# Side-chain edits to an antibody Fv against an Immunity protein 30 domain-containing protein

The target is an Immunity protein 30 domain-containing protein from Bacillota, possibly just one domain of it.

Target sequence: MDKKSLFEILLDSSSNDAEKDDAVIELGINFQDEETVDFLIKVSNDSNFDEMIVASCGESLGQIWLRTQRIDYEKLTCLRGIALSEALSLIKAKRPDWYKTYLDLYPKS

Starting Fv, with heavy chain (HC) and light chain (LC) each numbered sequentially: VH: QVQLVQSGAEVKKPGASVKVSCKASGYRFIGFLIHWVRQAPGQGLEWMGYISPLNGETKYNEKFKGKATMTSDTSASTAYMELSSLRSDDTAVYYCARKKPGVIALAYWGQGTTVTVSS VL: DIVMTQSPSTLSASVGDRVTITCKASQSIANMLAWYQQKPGKAPKLLISDASTLQSGVPSRFSGSGSGTEFTLTISSLQPDDFATYFCQQYFSDPWTFGQGTKLEIK

Structure prediction before any mutation:
Amino acid sequence: MDKKSLFEILLDSSSNDAEKDDAVIELGINFQDEETVDFLIKVSNDSNFDEMIVASCGESLGQIWLRTQRIDYEKLTCLRGIALSEALSLIKAKRPDWYKTYLDLYPKS
Amino acid sequence: QVQLVQSGAEVKKPGASVKVSCKASGYRFIGFLIHWVRQAPGQGLEWMGYISPLNGETKYNEKFKGKATMTSDTSASTAYMELSSLRSDDTAVYYCARKKPGVIALAYWGQGTTVTVSS
Amino acid sequence: DIVMTQSPSTLSASVGDRVTITCKASQSIANMLAWYQQKPGKAPKLLISDASTLQSGVPSRFSGSGSGTEFTLTISSLQPDDFATYFCQQYFSDPWTFGQGTKLEIK
């Protein structure tokens, strides 16, 4: 399915949560461009999406960065809650050097 | 206590150039993009683009390509914006700004640098 | 470029009034809209992100609503400190663009 169709599934109020979650997962598997990354961040920050879908955004973003071998730390800081937790868990498991860099750049108060 | 402290006001003649500085403190400088925004007298705000201090990558609003050059010096925790071939319509206040975690919008702003271009 | 149009351009009001400022986008920007307050000679101050999320330290009399193309900033009971210029800004797509501003003046 092309990128635009996957975005439309996520923006369509008639799509159920399973269809939306599948779209998020497919975006993470098949796309890695800046528009896809930004769209996943937008979805993760929209309170209208179920927590399952928001968690999948975090996981999909982590998969994109791992696959491209290029993490975007500032965009990672745009995540919050379960999306951030899922992305960080994946990064910590697969690239502990990136996880350490994230903690060094953004120390918790 | 994130702070962005900009260089002082500049008065320039047409055709000259100017380099505005933005010194960051209170956070890890390479962790955030530095955005530049201009405001002509009595006008609204225009986003000019950003620089990543981490890797030197830039993105420019097309309107300012060729006019603005954004750089940074990580050792000085300072971002720079140079304006070339100044014209009277480059007269404006220029701001640097950055996001904060969990927010995409610009949460922290420098005090602004007034650049006046007059003959 | 996404055009952000604010209305009204100038608004006169009295302390205690409820005021509403409107921002319209030329295409859908989802909820990717911020509101800023700017006082003369000062940098903009972020009030609201993501259309409705109030920033830390901003008084609760400020609220934002809307999604898609139409957005509002509301001040429920105007205070003397609120007389300023207000800008909306989209961050949905590059280039980021601001509304032309709404000047809120004392009546």

All structures and outcomes here are computed predictions rather than measurements, so real binding may differ.

## HC F32H

The HC F32H variant is predicted to bind about as strongly as the starting design, our first incumbent. In CDR-H1, histidine rests against target Y106 just as phenylalanine does, which suggests that either flat ring can serve. A salt bridge also appears between HC K99 and target E74, with no net benefit, and HC F32 stays.

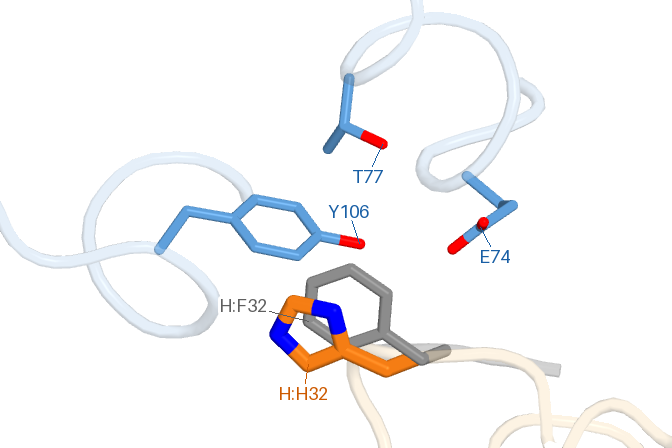
HC F32H beside target E74, T77 and Y106, with the old side chain gray, the new one orange and target residues blue. Throughout, dashed lines are the polar contacts of just the one model drawn; only those that persist from model to model count as bonds in the text.

## HC F32I

One would expect the HC F32I variant to bind far more weakly than the incumbent. With the ring that meets target Y106 gone, the Fv can no longer be placed reliably. Since histidine is tolerated and the beta-branched isoleucine is not, shape probably matters more here than hydrophobicity. The edit is dropped.

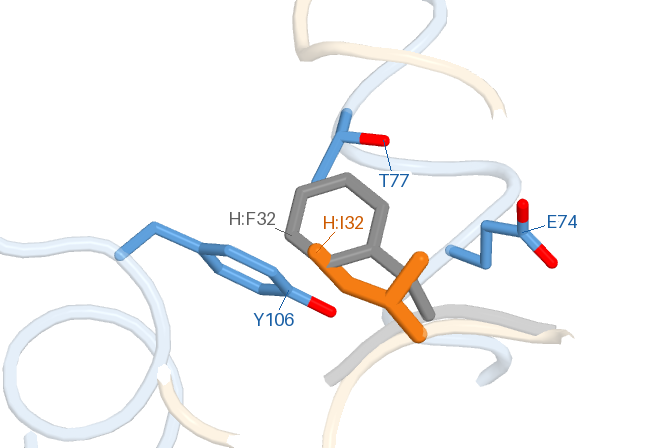
HC F32I, laid onto the earlier design's pose, with target E74, T77 and Y106.

## HC E57Q

The HC E57Q variant's predicted grip on the target is tighter than before, making it the incumbent. The CDR-H2 glutamate forms a salt bridge with target R70, whereas the neutral glutamine has no lasting partner. The contacts don't explain this gain, but the bridge is evidently dispensable.

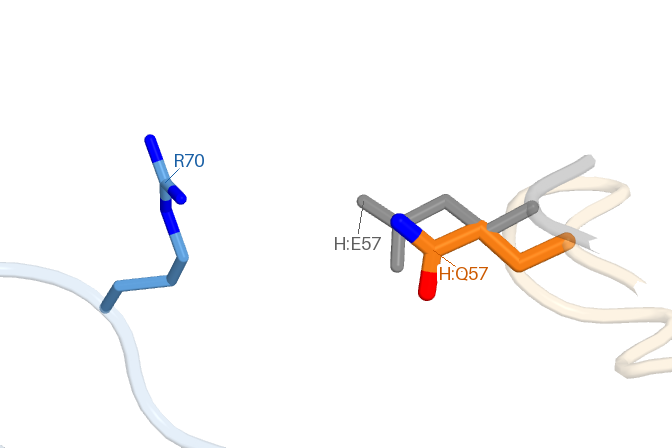
HC E57Q shown with target R70.

## HC G31I

With HC G31I, modelled binding is far weaker than the incumbent's, so glycine stays. Its backbone hydrogen-bonds to target Y106, and the isoleucine variant yields no trustworthy complex. CDR-H1 may need a backbone conformation that favors glycine, or there may be no room for a bulky side chain.

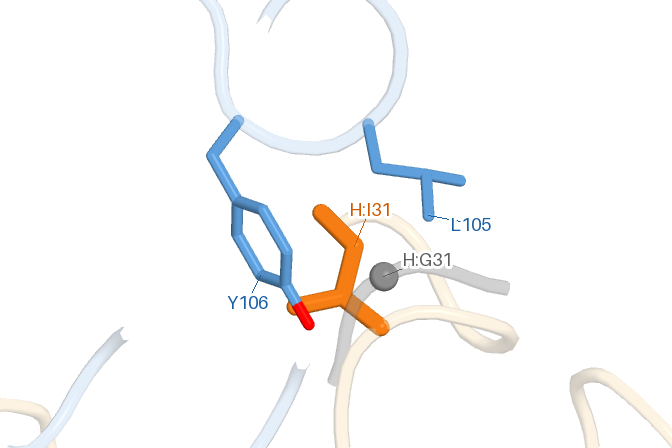
HC G31I with target L105 and Y106.

## HC G31M/F32I/L54P

Expect the HC G31M/F32I/L54P variant to bind much more weakly than the incumbent. It replaces both HC residues that meet target Y106, plus a CDR-H2 leucine that only grazes target Y73, and no dependable binding mode remains. HC F32I is damaging alone and could be enough, though the shares can't be separated. None of these edits is kept.

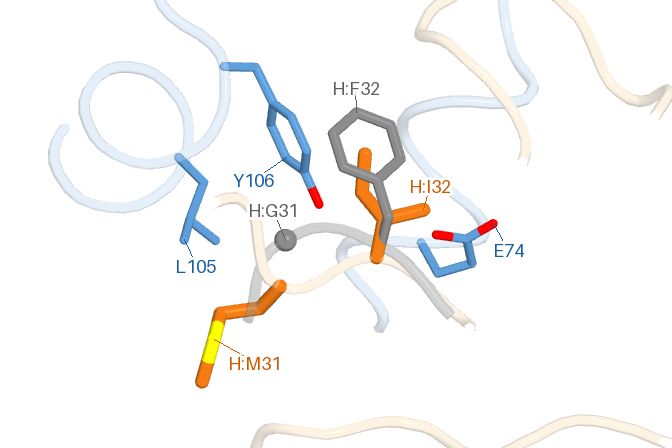
HC G31M/F32I, laid onto the earlier design's pose, with target E74, L105 and Y106.

## LC D50Y

The LC D50Y variant's computed grip is hardly tighter or looser than before. The CDR-L2 aspartate forms a salt bridge with target R80, while tyrosine lies against target R80 and N45 and hydrogen-bonds to the latter. Elsewhere, the HC G102 backbone loses its hydrogen bond to target R80, and LC M32 leaves target K42. Gains and losses seem to cancel, and the incumbent stands.

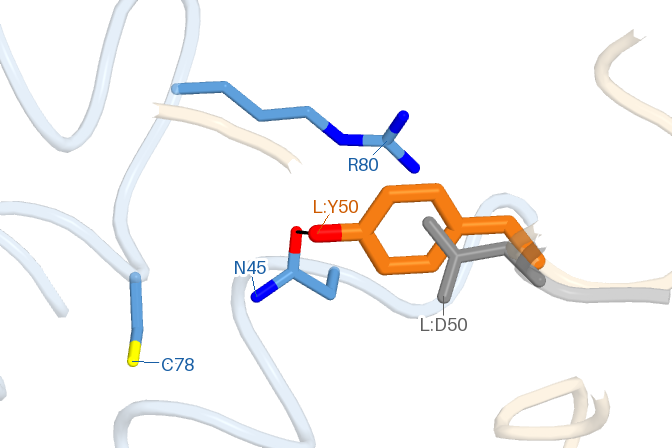
LC D50Y with target N45, C78 and R80.

## LC N31D

For LC N31D, predicted binding falls far below the incumbent's, and the edit is discarded. This CDR-L1 asparagine hydrogen-bonds to the backbone of target N45, and with aspartate there is no convincing placement. Losing the amide donor, or putting a short acidic side chain near target D46, could be responsible.

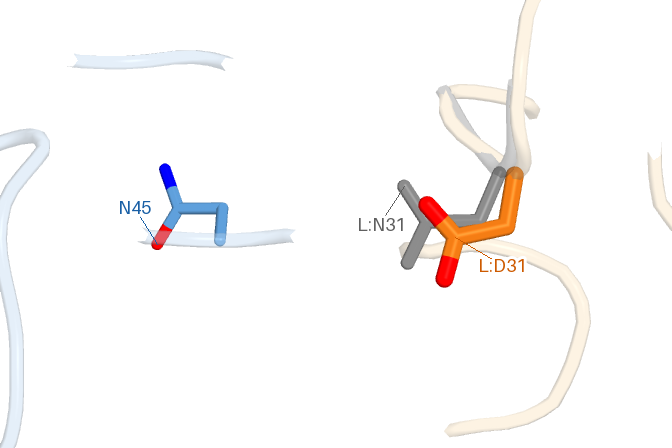
LC N31D, laid onto the earlier design's pose, with target N45.

## LC D50T

One would expect LC D50T to bind more weakly than the incumbent. Threonine gives up the salt bridge and merely brushes target N45 and R80. Hydrogen bonds from HC K99 to target T77 and from HC G102 to target R80 also go, although HC I104 now reaches target N45. Unlike tyrosine, threonine seems too small to make up for the lost charge pair. Aspartate stays.

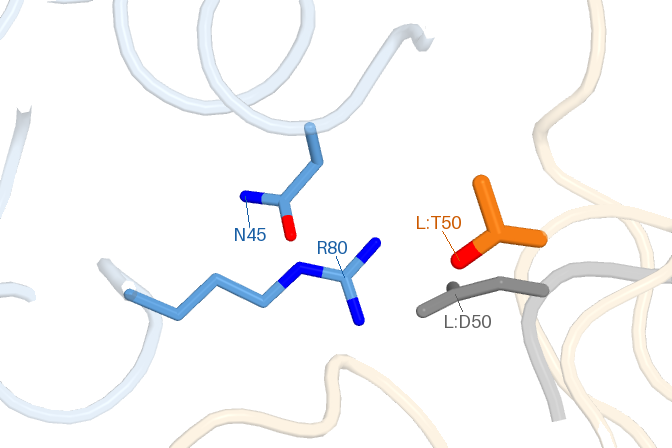
LC D50T with target N45 and R80.

## HC I104Y

The HC I104Y variant's modelled grip is looser than before. Isoleucine in CDR-H3 sits against target C78. Tyrosine keeps that contact, reaches target I41 and hydrogen-bonds to target D38, but HC K99 loses its hydrogen bonding to target T77. The larger ring may buy its new contacts by disturbing the rest of the loop, and it is not kept.

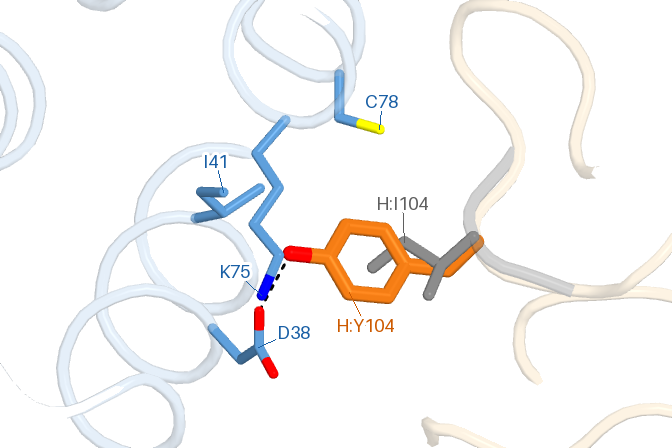
HC I104Y, with the old binder laid onto the new pose, beside target D38, I41, K75 and C78.

## LC M32D

The LC M32D variant is predicted to bind far less strongly than the incumbent and is set aside. Methionine in CDR-L1 lies along target K42. An acid might look like a natural partner for that lysine, yet no reliable complex emerges. A lysine also has a long nonpolar stem, which methionine can probably cover much better than a short, charged aspartate.

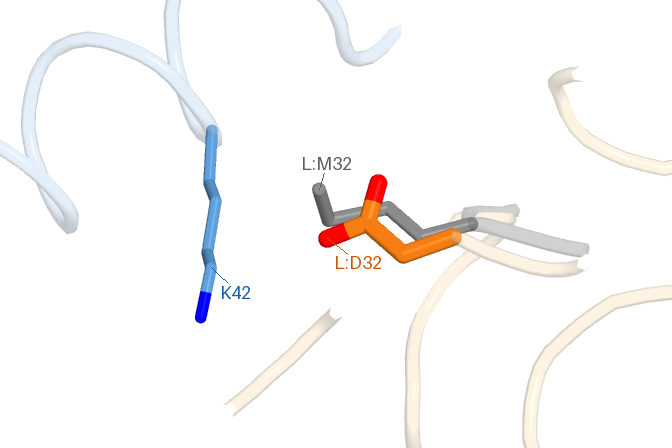
LC M32D shown with target K42.

## LC A30L

Expect LC A30L to bind more tightly than the incumbent, which it replaces. Alanine at this CDR-L1 position has no consistent contact, while leucine reaches target L11. The likely benefit is burial of nonpolar surface that a methyl group is too short to cover.

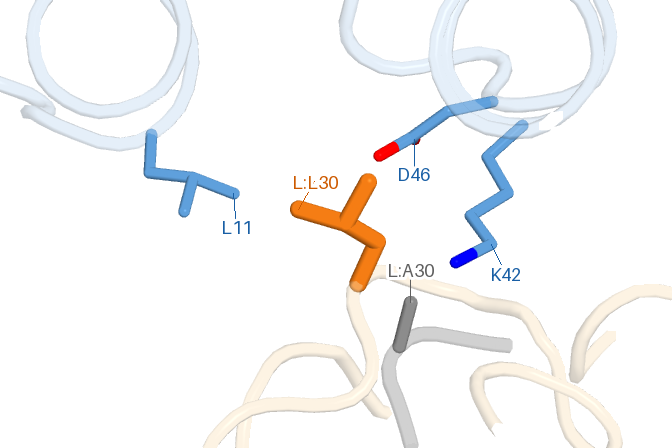
LC A30L with target L11, K42 and D46.

## HC G31W

The HC G31W variant's predicted grip is far looser than before. Glycine offers its backbone to target Y106, whereas tryptophan leaves the Fv without a credible docking position. This matches the isoleucine result and supports the idea of a cramped or conformationally demanding spot. Glycine is retained.

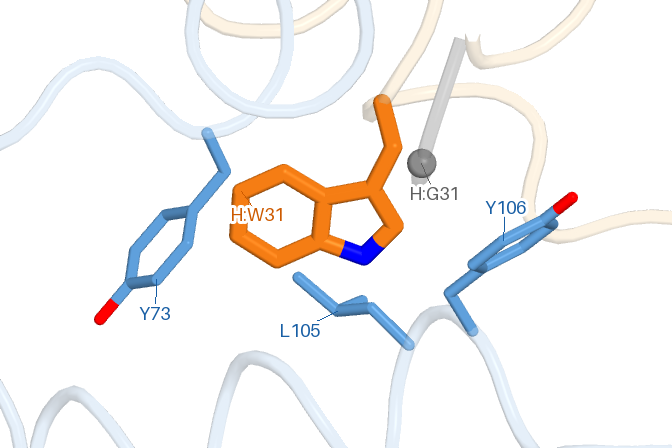
HC G31W with target Y73, L105 and Y106.

## HC K99P

With HC K99P, computed binding is about as strong as the incumbent's. The CDR-H3 lysine leans on target E74 and C78 and hydrogen-bonds to the side chain and backbone of target T77. Proline makes no persistent contact, but other residues appear to compensate: HC F32 meets target T77, while HC S52 hydrogen-bonds to target E74 and HC L54 settles against it. With no clear gain, lysine stays.

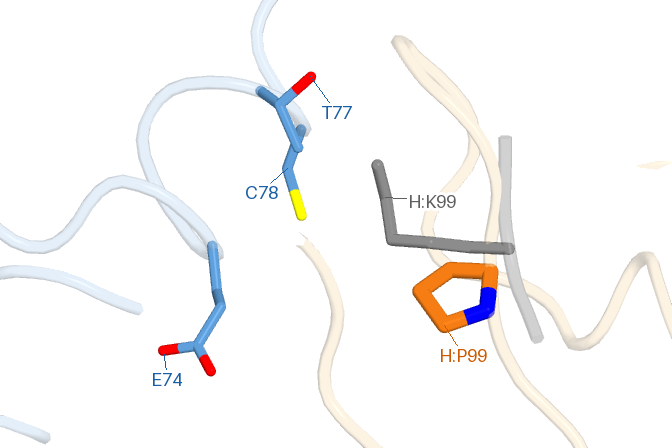
HC K99P with target E74, T77 and C78.

## LC L30F

One would expect LC L30F to bind more weakly than the incumbent. Phenylalanine keeps leucine's contact with target L11 and adds target F39, K42 and F49, so the contacts alone don't explain the loss. Taken with alanine, the result suggests a size optimum, with the ring perhaps crowding the site. Leucine is kept.

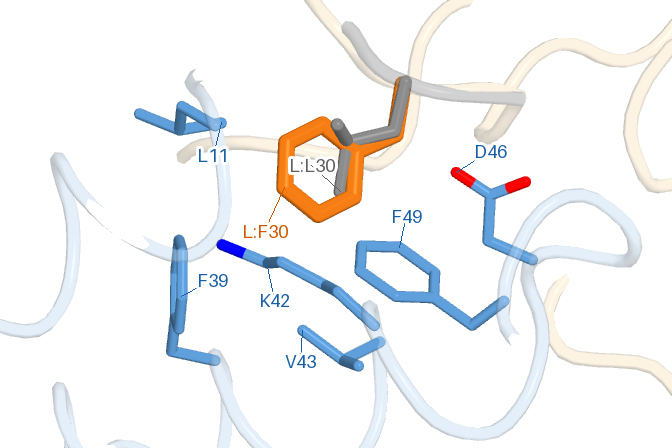
LC L30F among target L11, F39, K42, V43, D46 and F49.

## HC L33Y/LC N31E/LC D50K

The HC L33Y/LC N31E/LC D50K variant's modelled grip is much the same as before, and the incumbent stands. HC Y33 keeps leucine's contact with target E74, bonds to it through the backbone, touches target K75 and hydrogen-bonds to target D72. LC E31 trades the bond to target N45 for hydrogen bonds to target D46 and S47, despite sharing the charge of D46. LC K50 bonds to the target N45 backbone but turns the salt bridge with target R80 into a like-charge pairing.

Elsewhere, HC F32, Y50 and L54 pick up target E74, E34 and Y73 respectively, while HC K99 loses its contact with target E74 and its bonds to T77. New contacts plausibly offset the repulsions, though no edit can be judged alone. An acid at LC 31 is tolerable in this combination, so charge may not be the whole story for LC N31D.

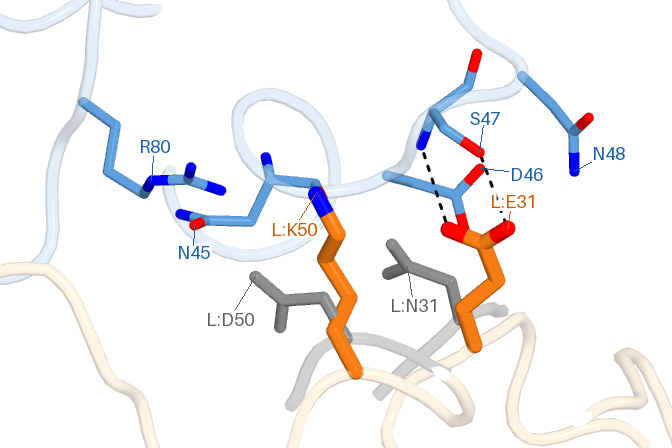
LC N31E/D50K with target N45, D46, S47, N48 and R80.

## HC V103M

The HC V103M variant is predicted to bind more strongly than the incumbent and takes its place. Valine in CDR-H3 has no stable contact, and methionine only skims target T77 and C78. LC F92 also gains contact with target F39, so part of the benefit may come from a subtle change in how the Fv sits.

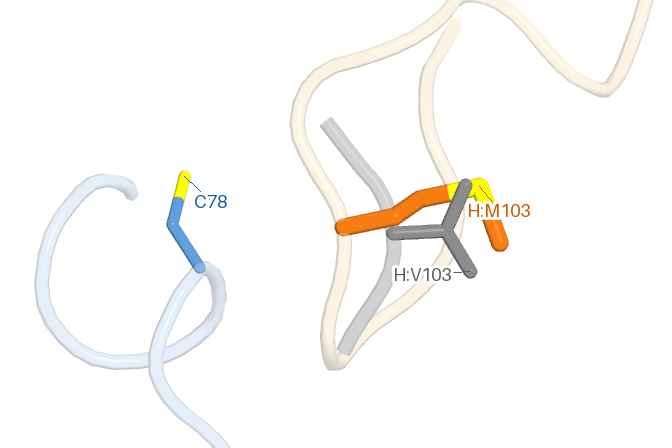
HC V103M shown with target C78.

## HC L33N/HC Q57E/LC N31S

Expect the HC L33N/HC Q57E/LC N31S variant to bind more tightly than the incumbent, so all three edits carry forward. HC N33 rests on target E74 as leucine does and adds a hydrogen bond from its backbone. LC S31 gives up the bond to target N45 and bonds to target D46 through both backbone and hydroxyl, with LC M32 now touching D46 too.

HC E57 restores the starting residue, but without its old salt bridge or any other lasting contact. The new hydrogen bonds are a plausible source of the gain, but the credit belongs to the set.

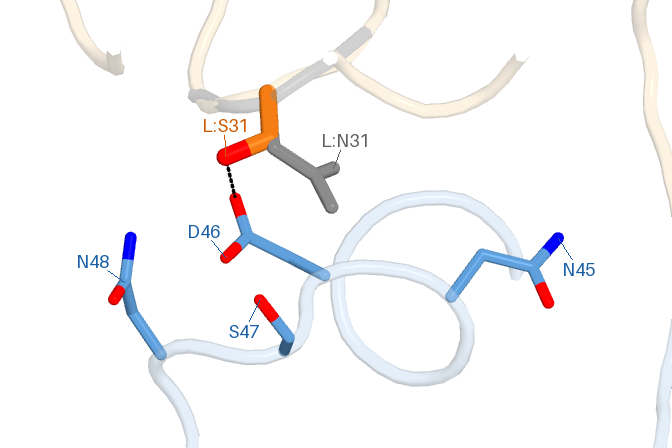
LC N31S with target N45, D46, S47 and N48.

## HC K99L

The HC K99L variant's predicted grip is looser than before, and lysine stays. Lysine stretches across target E74, T77 and C78 and hydrogen-bonds to T77, while leucine scarcely reaches target E74 and C78. HC F32 gains target T77, but the LC S31 side chain loses its bond to target D46. Proline's tolerance in an earlier background suggests that the cost of removing this lysine depends on how well its neighbors compensate.

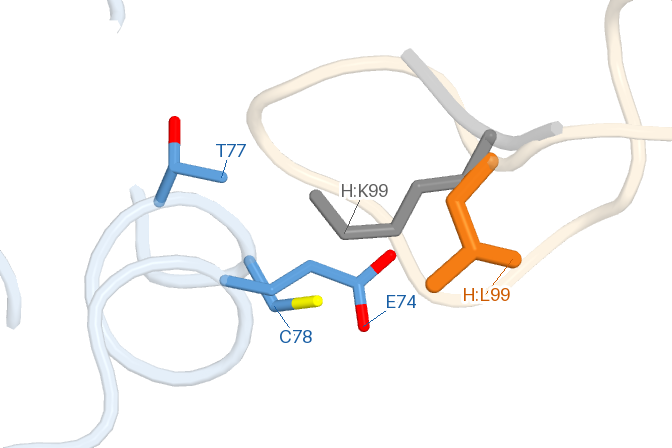
HC K99L with target E74, T77 and C78.

## The final design and what this target wants

The best design carries HC L33N/V103M and LC A30L/N31S relative to the start. It is predicted to bind far better than the starting Fv, with a confidently modelled interface.

Final sequence: VH: QVQLVQSGAEVKKPGASVKVSCKASGYRFIGFNIHWVRQAPGQGLEWMGYISPLNGETKYNEKFKGKATMTSDTSASTAYMELSSLRSDDTAVYYCARKKPGMIALAYWGQGTTVTVSS VL: DIVMTQSPSTLSASVGDRVTITCKASQSILSMLAWYQQKPGKAPKLLISDASTLQSGVPSRFSGSGSGTEFTLTISSLQPDDFATYFCQQYFSDPWTFGQGTKLEIK

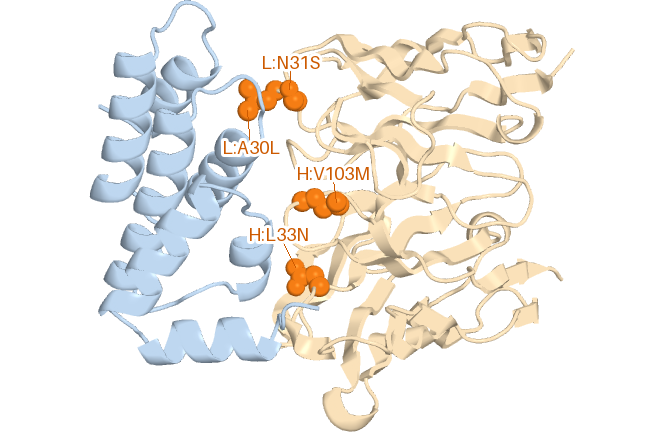
The whole final complex, with the target pale blue, the binder pale orange and side chains that differ from the start as orange spheres.

In CDR-H1, the predictions favor glycine at HC 31 and a flat ring at HC 32, both meeting target Y106. Alongside them, HC R28 bonds to the target D104 backbone and joins HC I30 against target L105. Asparagine at HC 33 suits target E74, although it is only assessed in combination.

Around target T77 and C78, they favor lysine at HC 99, methionine over valine at HC 103 and isoleucine over tyrosine at HC 104. The HC G102 backbone bonds to target T77 and R80. That residue is never varied, nor are HC K59, which pairs with target E34, and LC F92, which covers target F39 and K42.

On the light chain, the preferred set is a medium-sized hydrophobe at LC 30 for target L11, a small neutral hydrogen-bonding residue at LC 31 for target D46, and methionine at LC 32 along target K42. Target R80 is served about equally by aspartate or tyrosine at LC 50.

The predictions argue most strongly against bulk at HC 31, isoleucine at HC 32 and aspartate at LC 31 or LC 32, and less severely against threonine at LC 50 and leucine at HC 99. They also disfavor the aromatic replacements at LC 30 and HC 104, which touch more of the target yet are expected to bind it less well.